# Fitting a helical minibinder to a bacterial RidA family protein

How can a small protein grip a surface that mixes acidic side chains, nonpolar patches and exposed loop backbone? This site on a bacterial RidA family protein poses that problem: charged and polar groups need partners as they lose water, while nonpolar groups need a close fit. The binder is an 89-residue minibinder with two helices. All structures and binding changes here come from computer prediction, not laboratory measurement.

Target sequence: MSRIRRAISPLVAEPPEQLWSNCLVAGGFAYITGQTAGEYILDPEASGQTGRDDQNEEYRQAKIAFQKIEALICAAGGTMADVVKLTVYVTDMKRRQGIWAARREFFSGDFPCVTLFEVSALASPEFVVEIDAIAYVGS

Starting binder: SEELKKQIKEKKKIIKKMQKIKKKLQKKINEIRREVRENPGKLSDEEYEAKEEMIEELKKQIRALMQAIVVLVEEIQELKAEIKKEKNQ

Predicted complex (target, then binder):
Amino acid sequence: MSRIRRAISPLVAEPPEQLWSNCLVAGGFAYITGQTAGEYILDPEASGQTGRDDQNEEYRQAKIAFQKIEALICAAGGTMADVVKLTVYVTDMKRRQGIWAARREFFSGDFPCVTLFEVSALASPEFVVEIDAIAYVGS
Amino acid sequence: SEELKKQIKEKKKIIKKMQKIKKKLQKKINEIRREVRENPGKLSDEEYEAKEEMIEELKKQIRALMQAIVVLVEEIQELKAEIKKEKNQ
Repeated sequence: MSRIRRAISPLVAEPPEQLWSNCLVAGGFAYITGQTAGEYILDPEASGQTGRDDQNEEYRQAKIAFQKIEALICAAGGTMADVVKLTVYVTDMKRRQGIWAARREFFSGDFPCVTLFEVSALASPEFVVEIDAIAYVGS
Repeated sequence: SEELKKQIKEKKKIIKKMQKIKKKLQKKINEIRREVRENPGKLSDEEYEAKEEMIEELKKQIRALMQAIVVLVEEIQELKAEIKKEKNQ
């Protein structure tokens, strides 16, 4: 059995070859690369949109990021209930409440551990949030 | 064609229903885990095992729903490609 295995979901586009992995599983943990509102097959019309009212754009983009994380965790043999850590990167800290609103749609009760950062930029200017995750999926 | 677009709309509707069911199952898992956490040392080994079995079954159902959604998404992509092919005629 491989000590590190790759998990792939048809719902989440894989990056160009050899740049990174969306999900690796090692030691019972799934490590999910940062996800943005870029390409998500279930809702392609919503991807990468900007210029929305107050906290609505952060909510929209965070929801897409969480959906992509869920797809990857399921491919790894887990569910969102297995998430132990989220790291959240935003471009505008004042708008973080939209992200928390999206989080409530995926978690309840004991929410995962969270670190939140404001950053000067993400990979493309239309992205306002990026989220990575660690999940315990066991063997 | 109008028939192909109608099929896409119907499949998207099914996906939305499956996502709602999945969300409900996830909430049930979270409720079970909260019950265990809020009653430390009050559950027998058998009760802990029973609750873990319930959670694993719910996880299996969630993963099955995700696989069904994958199939529907692939079918939608095929229908979208067919519509594009008709436009090139």

Each design is compared with the parent sequence, meaning the best so far. Replacements always refer to the binder.

## 1. What does K22H do in the first helix?

K22H is predicted to impair binding severely. Lysine forms a salt bridge with target E70, whereas the histidine design cannot be placed reliably on the target. Histidine is shorter and mostly neutral, so it probably cannot supply the same charge pairing.

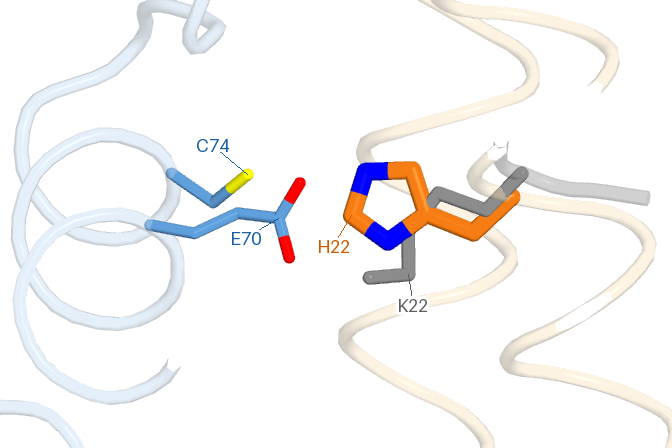
K22H beside target E70 and C74, with the old side chain gray, the new one orange and target residues blue. The close-ups each come from a single predicted structure, whose polar contacts are dashed; the text follows the consensus of the predictions, so the two can differ.

## 2. How does Q77E fare in the second helix?

Q77E leaves the ranking about level. Glutamine only grazes target I41, and glutamate rests against it more fully, but the added contact brings no evident benefit. The parent sequence stays.

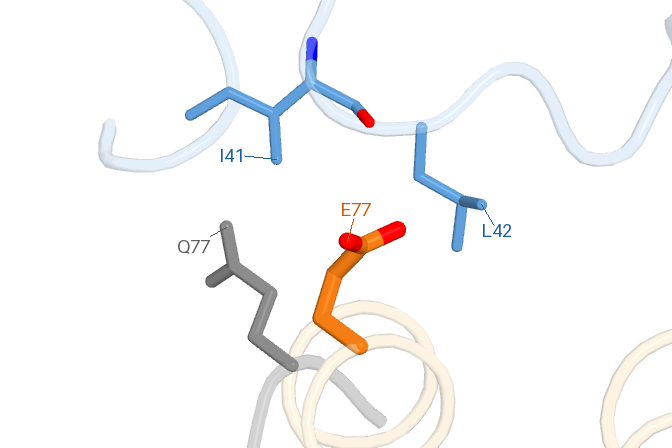
Q77E near target I41 and L42.

## 3. What happens with K59M?

K59M ranks lower. In the second helix, lysine lies against target T79 and pairs with the acidic target D82. Methionine offers similar length without charge, and the resulting complex is uncertain, suggesting that a long nonpolar chain is not enough.

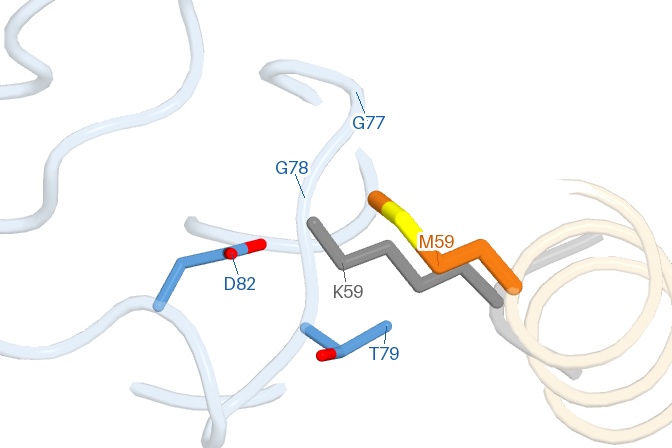
K59M with target G77, G78, T79 and D82.

## 4. How does the first helix take Q26E?

Q26E is predicted to be harmless, though it is not kept. Glutamine contacts target M80 and A81, while glutamate puts a negative charge near target E70. Repulsion might be expected, and the contacts do not explain why no penalty appears.

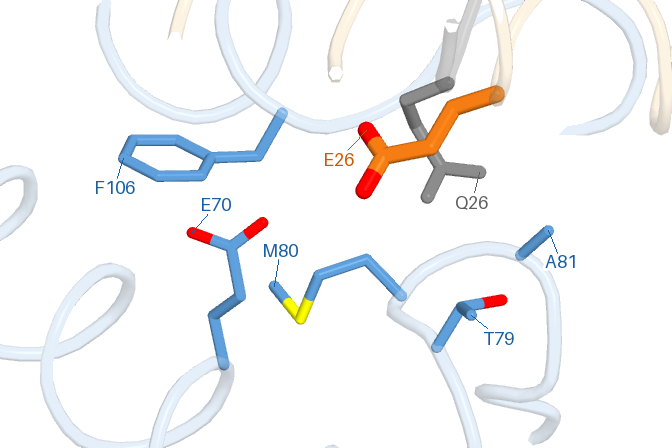
Q26E among target E70, T79, M80, A81 and F106.

## 5. What comes of Q77Y?

Q77Y ranks about the same as the parent sequence. Tyrosine leans on target I41, which glutamine only brushes, while binder Q26 loses contact with target M80. As with glutamate, more contact here earns nothing overall.

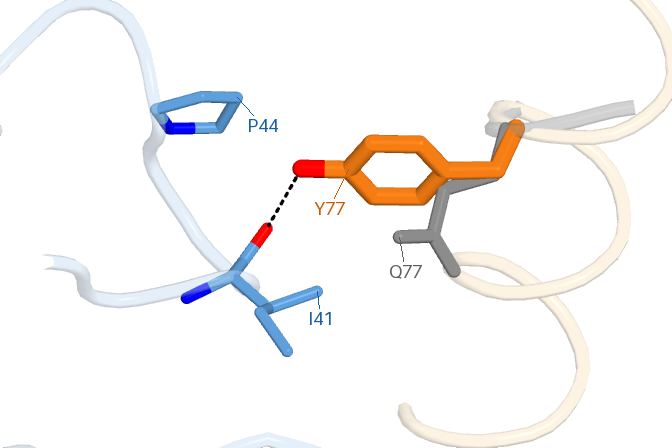
Q77Y beside target I41 and P44.

## 6. What do I29T and R37I do together?

I29T with R37I makes little predicted difference. Both lie in the first helix. Threonine gives up isoleucine's contact with target A81, and position 37 trades a salt bridge with target D110 for nonpolar contact with target F111. The effects may offset each other or both be small; neither replacement is kept.

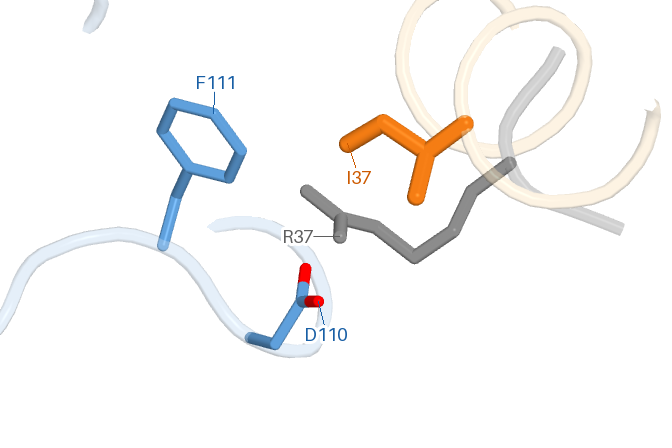
R37I near target D110 and F111, with the old binder laid onto the new pose.

## 7. What is the effect of K59E?

K59E is a predicted loss. The lysine that pairs with target D82 becomes an acid, and the binder's placement is again unreliable. Like charges may repel, although the methionine design shows that removing lysine is costly even without reversing the charge.

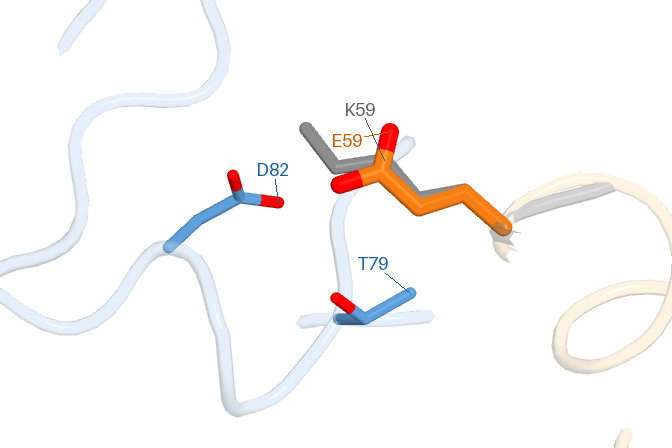
K59E near target T79 and D82, with the variant laid onto the earlier design's pose.

## 8. Where does K27F rank?

K27F ranks roughly level. This first-helix lysine skims target S108, and phenylalanine settles against it. A small polar serine probably offers the ring little nonpolar surface to bury.

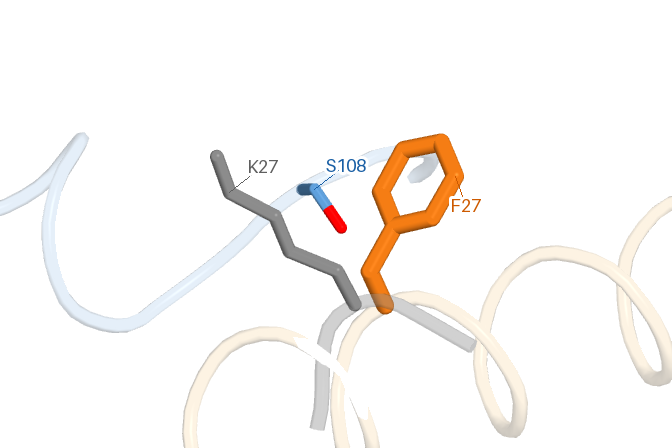
K27F beside target S108.

## 9. And what about K27N?

K27N is also predicted to be neutral. Asparagine turns lysine's faint contact into a hydrogen bond with target S108, perhaps merely replacing bonds to water. The starting binder remains the parent sequence.

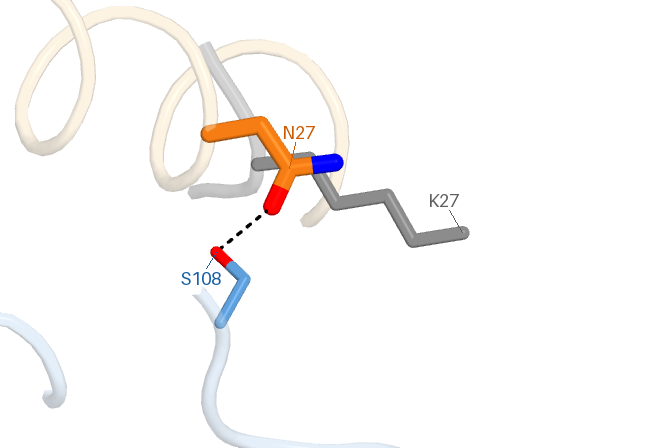
K27N beside target S108.

## 10. What follows from Q26N?

Q26N is predicted to improve binding and is carried forward. Glutamine presses against target M80 and A81, while asparagine, one carbon shorter, lightly touches those residues and target E70 and T79. The shorter amide may fit more comfortably, though such faint contacts do not establish the reason.

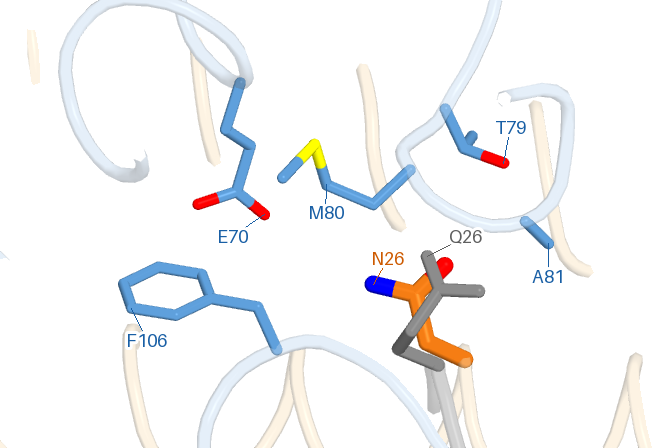
Q26N among target E70, T79, M80, A81 and F106.

## 11. Does I15M make a difference?

I15M has little predicted effect and is set aside. In the current parent sequence, this first-helix isoleucine meets target P44; the more flexible methionine just reaches target L42. The exact nonpolar contact seems to matter little.

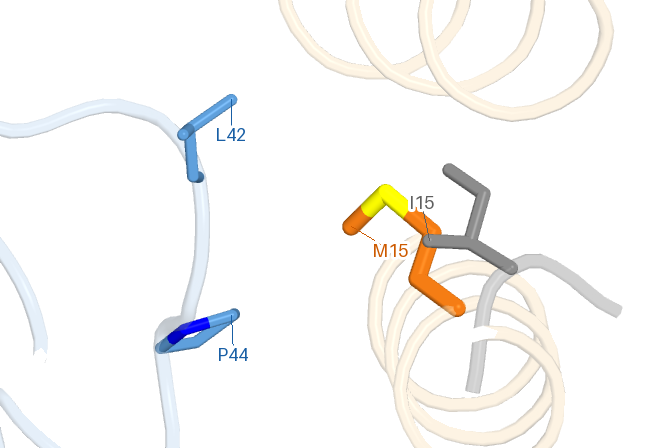
I15M near target L42 and P44.

## 12. How does E74Q compare?

E74Q ranks about the same and is not kept. Neither side chain at this second-helix position holds a lasting contact with the target, so removing the charge has little to act on.

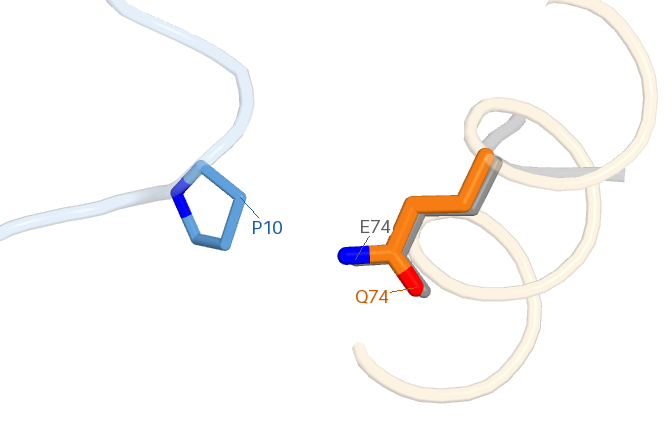
E74Q with target P10.

## 13. What happens when N30S accompanies V70I?

N30S with V70I is a predicted gain, and both enter the parent sequence. In the first helix, serine gives up asparagine's hydrogen bond to the backbone of target S108 and only brushes that residue and target A81. In the second, isoleucine keeps valine's contacts with target P10 and L11, possibly filling that nonpolar patch better. Neither replacement is tested alone, so the credit cannot be assigned.

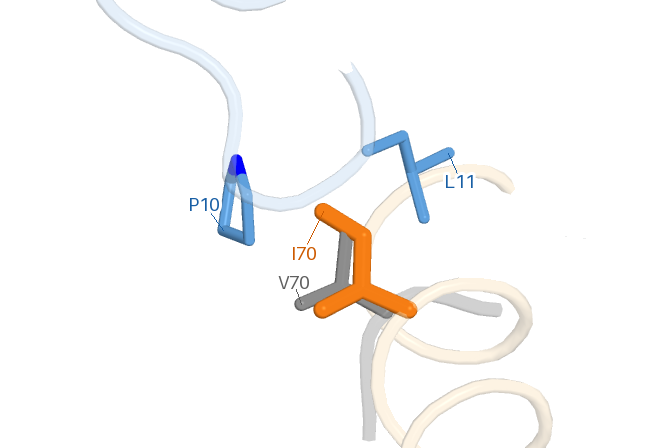
V70I against target P10 and L11.

## 14. How does the second helix respond to V73A?

V73A ranks higher and is retained. Valine touches target L11, I41 and L42; alanine keeps only the I41 and L42 contacts. Binder Q77 also gains a hydrogen bond to the backbone of target I41, so the smaller side chain may let the helix settle closer to this loop.

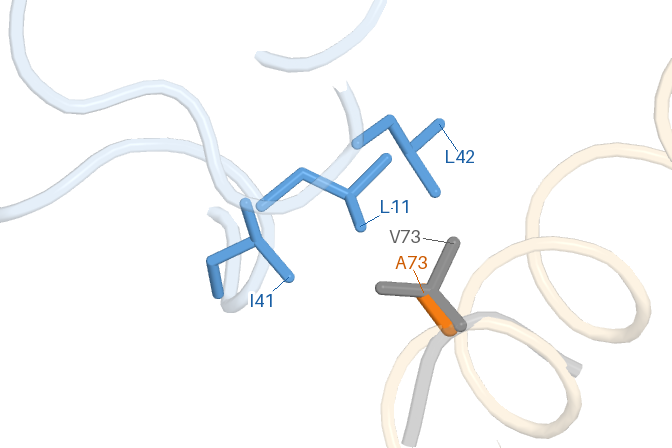
V73A beside target L11, I41 and L42.

## 15. What does K59N bring?

K59N is predicted to be very harmful. Asparagine still touches target T79 and adds a hydrogen bond to it, but the salt bridge with target D82 disappears. Every replacement tried here ranks lower, which suggests a preference for lysine's combination of reach and positive charge.

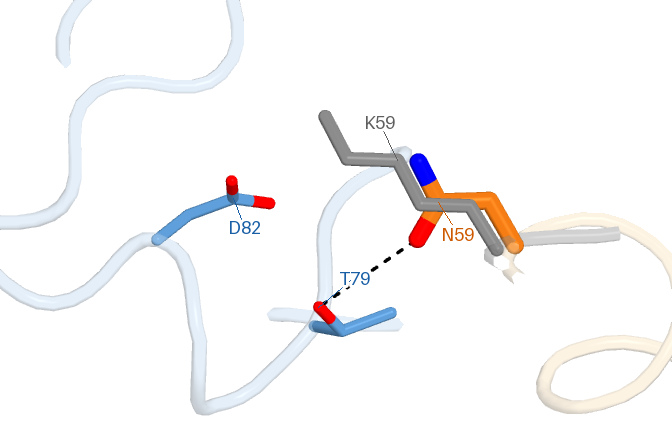
K59N near target T79 and D82.

## 16. What is the outcome of R63H?

R63H is predicted to be helpful and joins the parent sequence. In the second helix, arginine hydrogen-bonds to the backbone of target G77. Histidine instead lies against target C74 and G77 and bonds to the backbone of target G78, so its compact ring may suit this glycine loop better.

Meanwhile, binder K59 loses its salt bridge with target D82, and binder Q77 its hydrogen bond to target I41. Neither appears indispensable, so that salt bridge may be only part of lysine's value.

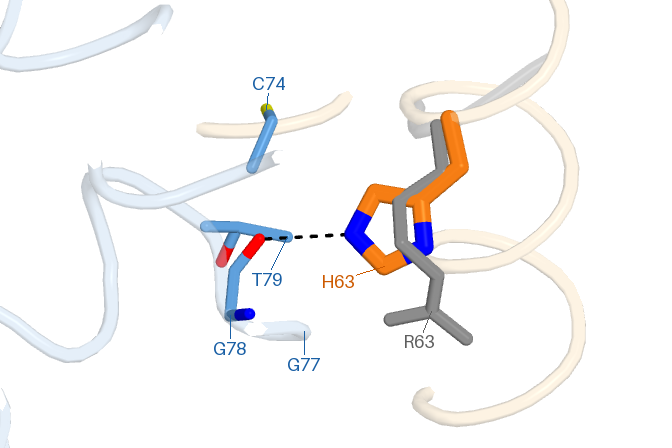
R63H with target C74, G77, G78 and T79.

## 17. Does K5R matter?

K5R leaves predicted binding essentially unchanged and is not adopted. It swaps one positive side chain for another near the start of the first helix, where neither engages the target.

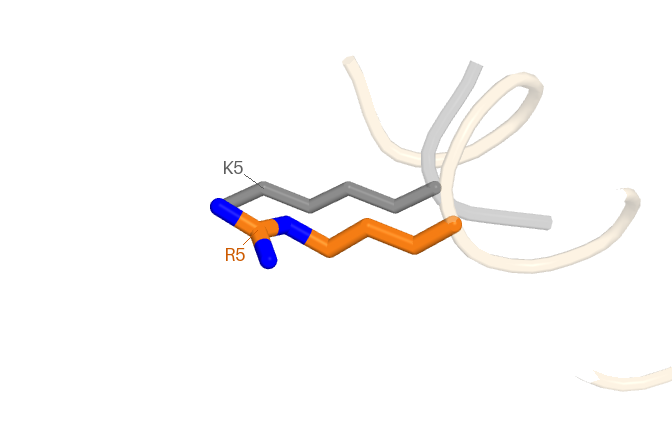
K5R, with no target residue close enough to draw.

## 18. What does K87E change?

K87E is predicted to be harmless, and the parent sequence stands. The charge reverses at the end of the second helix, but both side chains remain clear of the target.

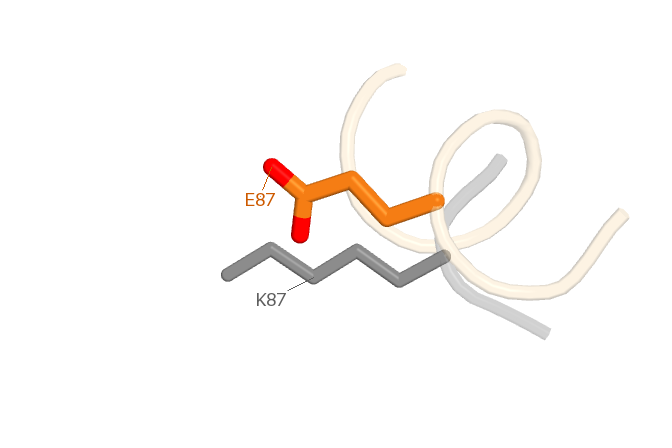
K87E, with no target residue close enough to draw.

## 19. What happens on making N26Q?

N26Q is predicted to impair binding, so asparagine stays. By now, binder N26 hydrogen-bonds to both target E70 and the backbone of target M80. Glutamine keeps the backbone bond and presses on target M80 and A81, but loses the bond to E70. Together with design 10, this suggests that the shorter amide has the more suitable reach.

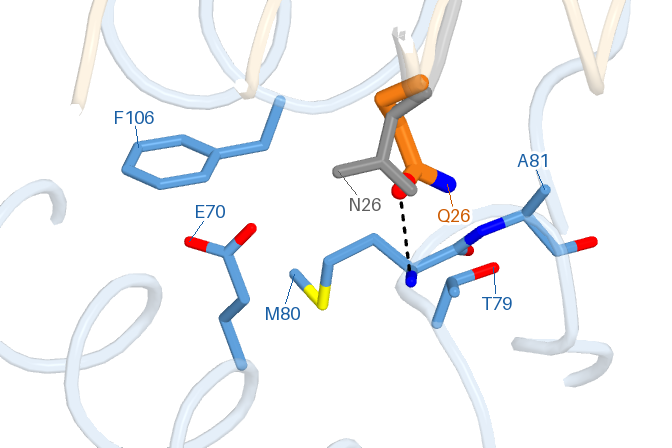
N26Q among target E70, T79, M80, A81 and F106.

## Which design ranks highest, and what does this target want?

Design 16 is the overall best, carrying Q26N, N30S, R63H, V70I and V73A. It ranks far above the starting binder, and its interface is predicted with confidence.

Final binder: SEELKKQIKEKKKIIKKMQKIKKKLNKKISEIRREVRENPGKLSDEEYEAKEEMIEELKKQIHALMQAIIVLAEEIQELKAEIKKEKNQ

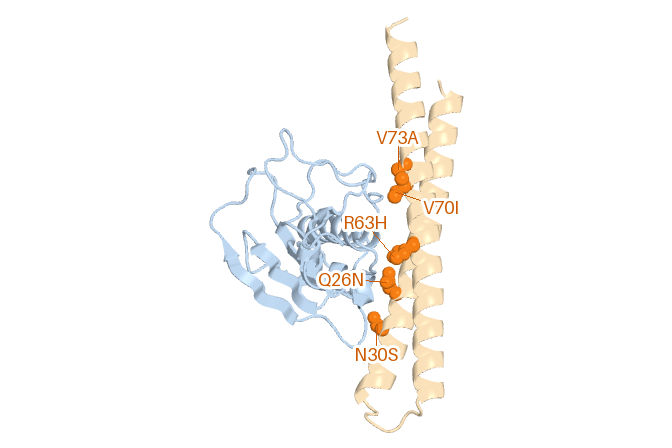
The final complex, with the target pale blue, the binder pale orange and side chains that differ from the start as orange spheres.

The predictions favor lysine at binder position 22, paired with target E70, and at position 59, beside target T79 and near D82. Binder K16, R33 and R37 also form salt bridges, with target E45, D82 and D110 respectively, though none is tested alone.

Near exposed backbone, compact polar side chains are favored: asparagine at binder position 26 links target E70 and M80, and histidine at 63 fits against target C74, G77 and G78. The nonpolar patch takes isoleucine at binder position 70, against target P10 and L11, and a small alanine at 73, against target L42. The support for isoleucine is shared with serine at binder position 30.

The predictions argue against replacing binder K22 or K59, or restoring the bulkier starting residues at 26, 63 and 73. Extra contact at binder positions 27 and 77, like changes away from the interface, brings no predicted gain.